Editing a minibinder against a tetracycline repressor-like domain

The binder covers a mostly helical surface, nonpolar in the middle and bordered by charged side chains, on a tetracycline repressor-like C-terminal domain-containing protein from Actinomycetes. Structures and outcomes here all come from computer prediction, with nothing measured at the bench.

Target sequence: MSHSGTSLEHNVTEEAVRTFKLTTIRVMENLGAAVARRYPKLTEREAFELVAVAAGLAGMLYPSANPPPVLVELYAKDPEVAAACIPFEPTLKRALAVFAAGLPAVR

Starting binder, 84 residues: MKFDNIEDVFYYALSDDDDDDIDIDLEMLIEALSELIKSTKNKDIKKFLKKKLKIIKKAIKSGDPKDKLRAIFIMAQIINRVLN

The binder meets the target through its first, second and fourth helices. Every edit is to the binder, and each variant is compared with the baseline, the best design so far.

The first variant combines F3P, M75L and A76Q, and its predicted binding is, in a word, better. On the fourth helix, L75 lies against target F20 and T24, where methionine met V27. Q76 gives up alanine's contact with target A55, and P3 grazes target A97, A100 and A101. Leucine may fit its nonpolar patch better, but no edit can be credited alone. All three enter the baseline.

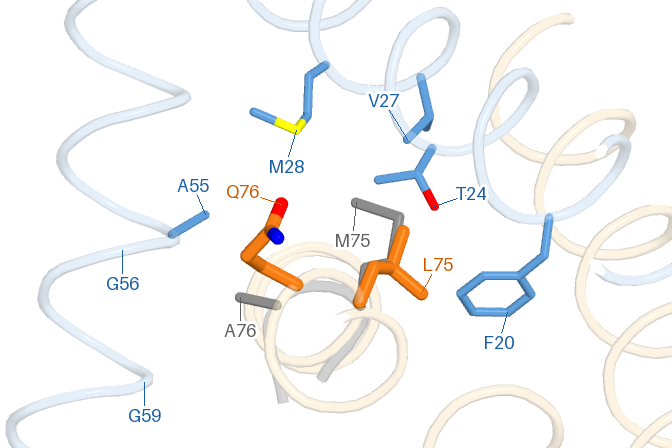
M75L and A76Q near target F20, T24, V27 and A55, with old side chains gray, new ones orange and target residues blue. Only one of the repeated predictions is pictured each time, with dashes for its possible hydrogen bonds; the description keeps to bonds found in a majority of the models.

Next come V9D, F10K and L75M, which here lower predicted binding sharply. On the first helix, F10 had filled a nonpolar site formed by target L31, V35, L50, V51 and A54. Lysine abandons it, and the binder shifts. D9 gains a salt bridge to target R38, and M75 keeps leucine's partners, so the lost aromatic ring is the likeliest cause.

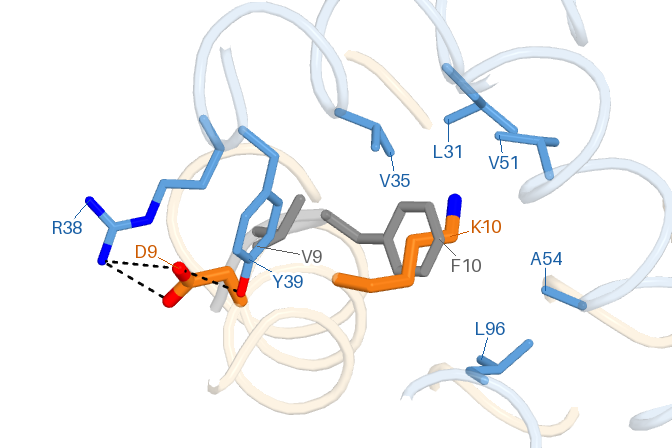
F10K and V9D with target L31, V35, R38, Y39, V51 and A54.

Against the target, the form with D25Q, E35T and L69F is predicted to perform far worse than the baseline. On the second helix, Q25 keeps a hydrogen bond to target N30 but, being uncharged, loses the salt bridge to R26. T35 has no steady partner, while F69 reaches target A54, A58 and L92. The binder moves, and either the missing charge or the added bulk could be responsible.

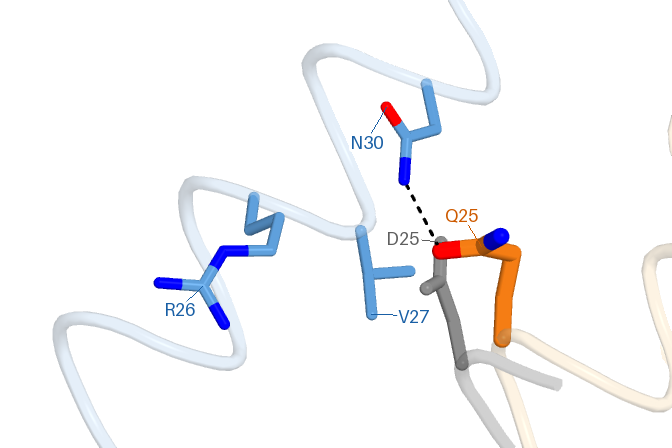
D25Q with target R26, V27 and N30.

Introduce I6D and what you get is a steep decline in predicted binding. Isoleucine rested against target K93 and L96, whereas aspartate hydrogen-bonds to target Y39 in a shifted pose. New salt bridges form elsewhere, yet they apparently cannot make up for putting a charge where a nonpolar side chain sat.

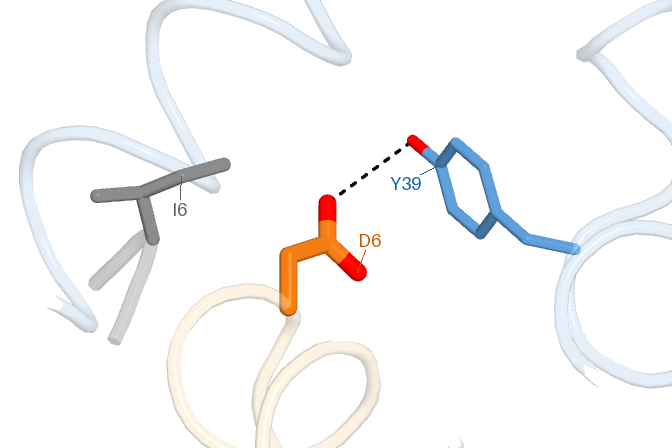
I6D with target Y39.

Once F73S is made, the binder is expected to grip the target more tightly than the baseline does. The fourth-helix phenylalanine lay over target A54, A55 and A58, while serine hydrogen-bonds to the backbone of A55. The binder resettles, bringing its I6 against target Y39 and L50. The ring may have been too bulky for close approach to this alanine-rich surface. F73S joins the baseline.

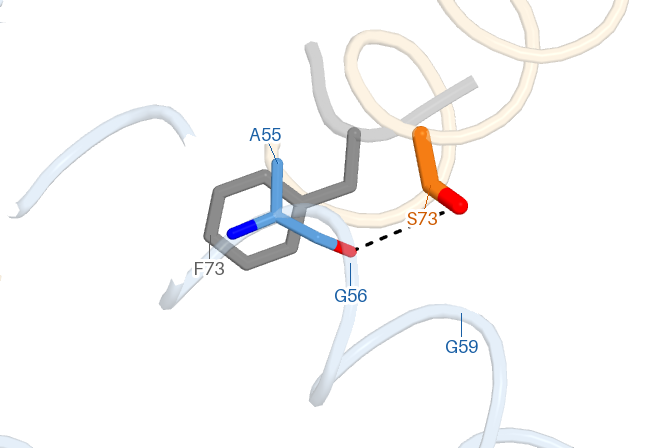
F73S with target A55, G56 and G59.

When introduced together, K2P, I6P and S73V severely impair predicted binding. P2 still touches target R38. P6 keeps target Y39 and A100 but loses L50 and A97, and V73 trades the backbone hydrogen bond for contact with target A58 and G59. Binder F10 also slips off target V35 and L50. Both a loosened first helix and the missing hydroxyl are plausible causes.

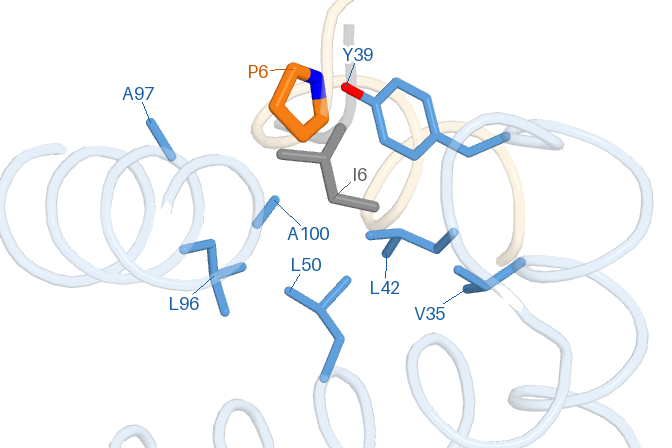
I6P with target Y39, L50, A97 and A100.

For K2P, L29A and K66R, the one-word prediction is neutral. P2 leaves target R38, ending a close approach of like charges, and A29 only brushes target F20 and T23, which leucine pressed against. R66 exchanges contacts with target Y62, A65, N66 and F88 for a salt bridge to E89. The baseline stands. Since K2P is tolerated here, the previous loss probably arose at position 6 or 73.

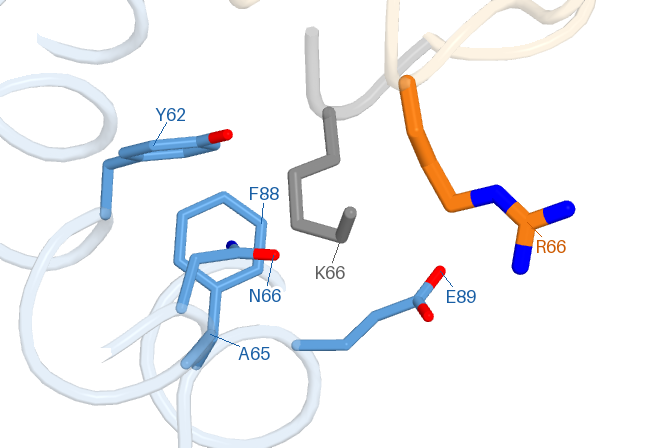
K66R with target Y62, A65, N66, F88 and E89.

Here L36Q lowers predicted binding. This second-helix leucine touches target A16, V17 and F20. Glutamine keeps A16 and V17 and adds a hydrogen bond to the V17 backbone, but it loses F20. A polar amide seems a poor replacement for hydrocarbon beside that ring.

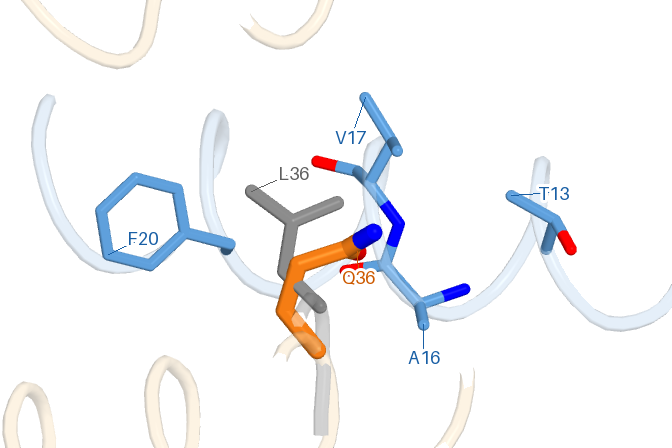
L36Q with target A16, V17 and F20.

The variant carrying E35Y, K66M and L69F performs worse than the baseline in the prediction. Y35 adds contact with target E15 and A16. M66 touches target E89 but gives up lysine's partners, including the hydrogen bond to target N66. F69 moves from target A55 toward A54 and L92, while binder Y11 loses target E89, L92 and K93. The larger ring may be crowding out existing contacts, though it is not tested alone.

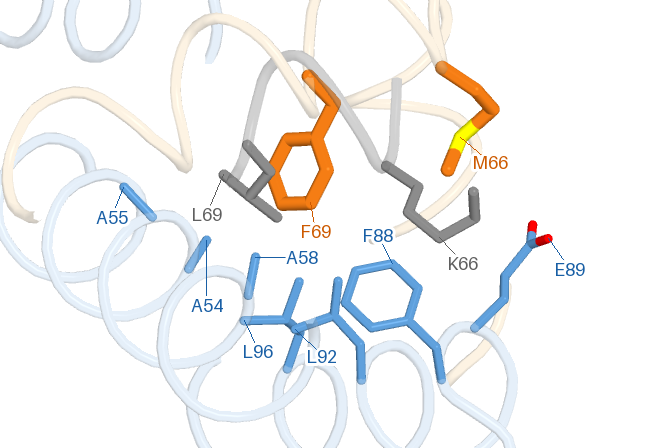
L69F and K66M with target A54, A55, A58, E89 and L92.

Introduce Q76A and the prediction shows no real shift in binding. In the current pose, glutamine hydrogen-bonds to the backbone of target A52, whereas alanine has no steady partner. That bond appears dispensable, and this reversal suggests that A76Q does little for the present design. Q76 stays in the baseline.

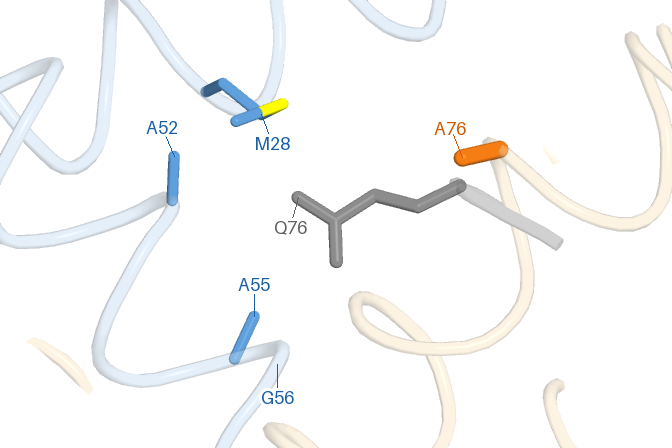
Q76A with target M28, A52 and A55.

Once D4Q, E7L and L29A are made, the modelled binder holds the target more tightly than the baseline does. Glutamate at position 7 touched only target K93, while leucine spans L92, K93 and L96, extending the first helix's nonpolar face. Q4 skims target K93 and A97, and A29 again makes only light contact. E7L is the most plausible contributor, although it is not isolated. All three edits are carried forward.

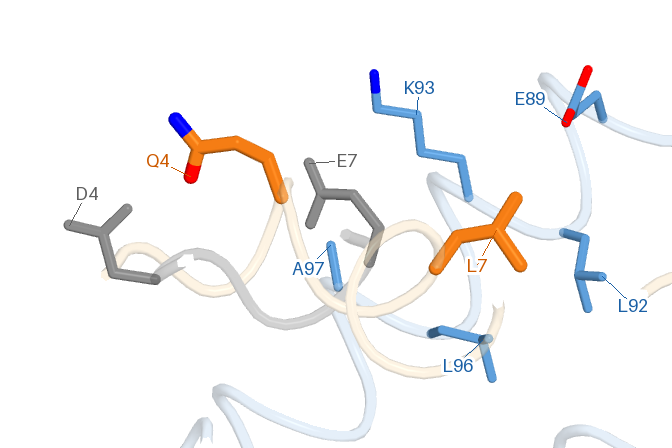
E7L and D4Q with target L92, K93, L96 and A97.

When introduced into this binder, L36I has essentially no effect on predicted binding. Isoleucine keeps leucine's contacts with target A16, V17 and F20. Set beside the glutamine result, this suggests that nonpolar character matters more here than exact branching. The baseline keeps leucine.

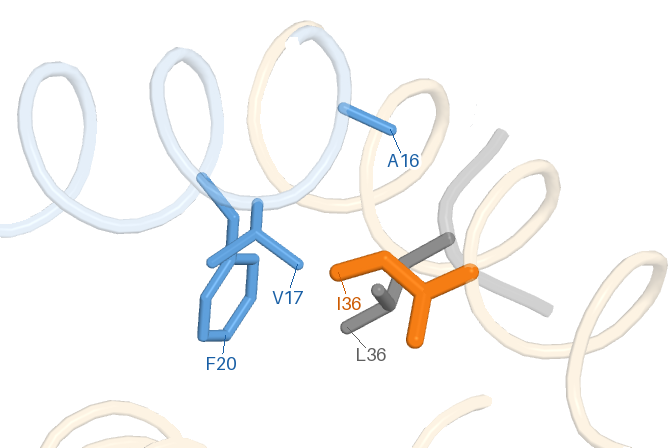
L36I with target A16, V17 and F20.

In a word, the predicted effect of D19S is neutral. This loop aspartate bridged to target R37 in the starting design but hardly reaches it in the baseline, and serine makes no steady contact. There seems to be little left to lose, and the baseline is unchanged.

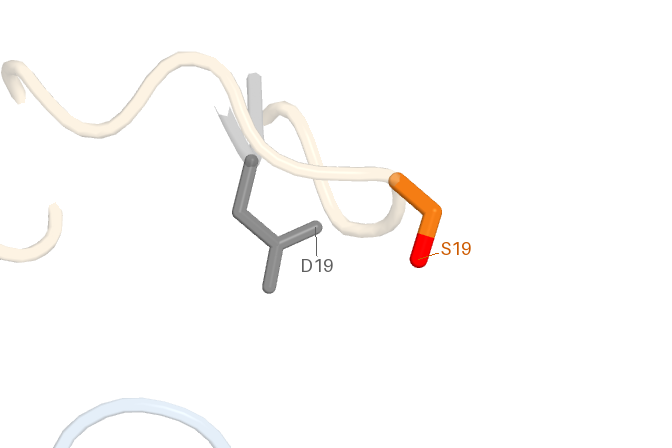
D19S, with no target residue close enough to be drawn.

Here M1W, V9Y and L69F together reduce predicted binding. W1 touches target Y39 as methionine did, Y9 swaps target V35 for Y39, and F69 adds target A54. Meanwhile, binder F10 loses target L96, and binder Y11 loses its close fit against E89. The larger rings may disturb their neighbors. Every variant containing L69F has fallen behind, though always with other edits present.

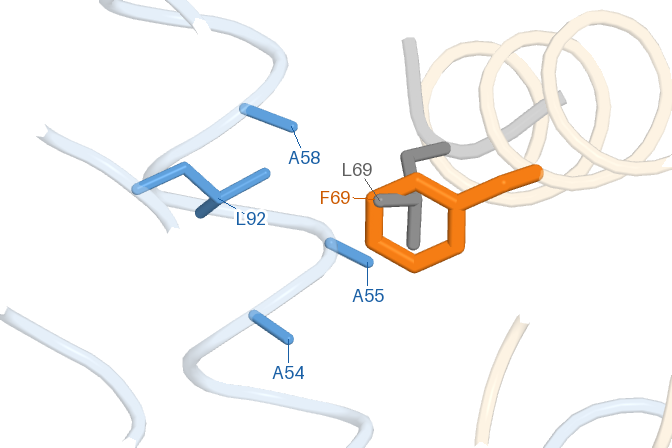
L69F with target A54, A55, A58 and L92.

Against the target, the L7R, A29F and Q76M form is predicted to do worse than the baseline. R7 loses target L92 and L96 and lies along K93, itself positively charged. F29 restores firm contact with target F20 and T23, and M76 adds target A52, but these gains do not compensate. The result fits a preference for a nonpolar residue at position 7, without proving it.

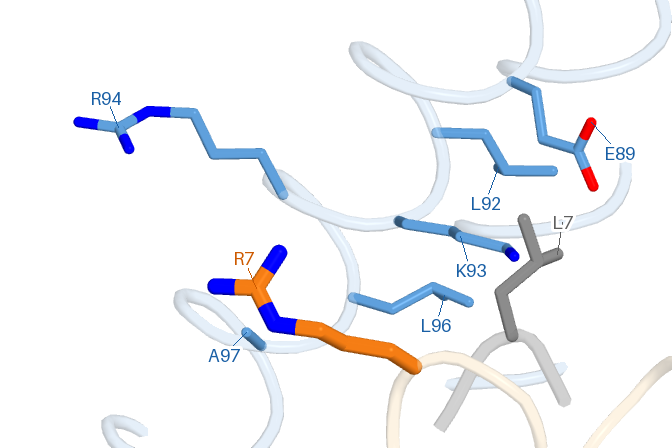
L7R with target L92, K93, L96 and A97.

Introduce M1L, K2M and A13I and predicted binding stays about level. I13 sits firmly against target L31, A34, V35 and R38, where alanine made only glancing contact. However, L1 and M2 lose touch with target Y39, and binder P3 leaves target A97 and A101. Gains and losses may cancel, and none of the edits is kept.

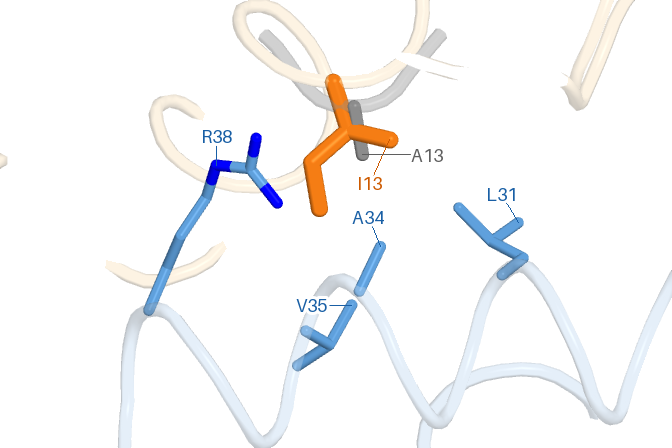
A13I with target L31, A34, V35 and R38.

Once P3M, L26Q and R70A are made, the binder is expected to grip more loosely than the baseline does. Proline at the start of the first helix touched target Y39, A97 and A101, and methionine retains only A97. Q26 draws back from target V27, while A70 still meets target Y62. Thinner nonpolar contact at positions 3 and 26 may explain the decline.

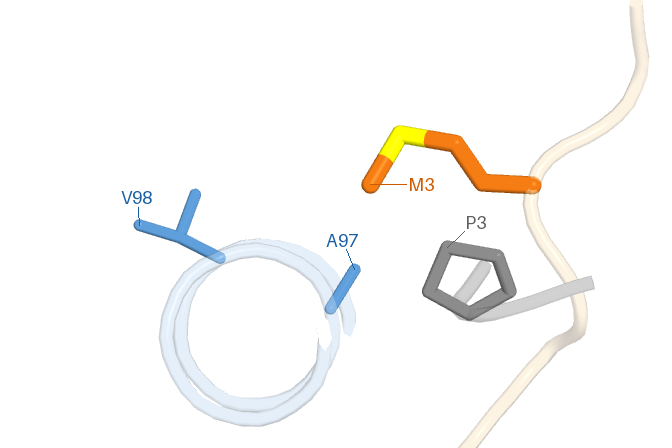
P3M with target A97 and V98.

The best design overall is the baseline reached with D4Q, E7L and L29A, which also carries F3P, F73S, M75L and A76Q. Its predicted binding is far better than the starting design's, and its interface is modelled with confidence.

Final binder: MKPQNILDVFYYALSDDDDDDIDIDLEMAIEALSELIKSTKNKDIKKFLKKKLKIIKKAIKSGDPKDKLRAISILQQIINRVLN

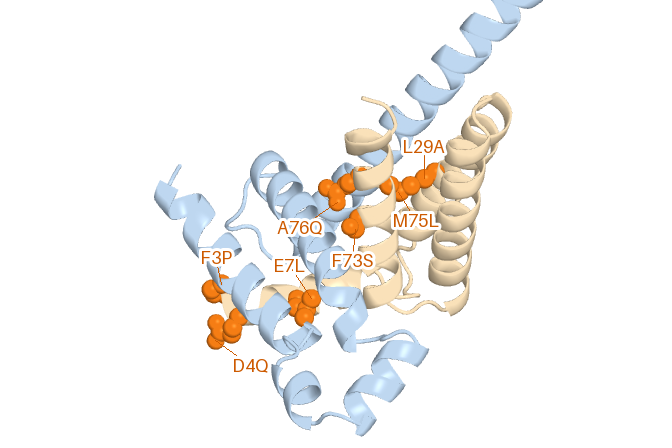
The whole final complex, with the target pale blue, the binder pale orange and side chains that differ from the start as orange spheres.

The predictions favor a nonpolar face on the binder's first helix: I6 against target Y39, L96 and A100, L7 against L92 and L96, and F10 in the site around L31, V35 and V51. On the second helix, they favor leucine or isoleucine at position 36, beside target F20, which binder L75 also covers. On the fourth, they favor a small serine at 73, facing target A55. Evidence for P3, for D25 beside target R26 and for leucine at 69 is weaker, coming only from combined edits. Binder positions 2, 19 and 76 appear more forgiving.

The predictions argue against charge at binder positions 6, 7 and 10, glutamine at 36, and phenylalanine at 73 and probably 69. On this target, a new salt bridge or hydrogen bond seldom appears to repay the loss of a well-fitted nonpolar side chain.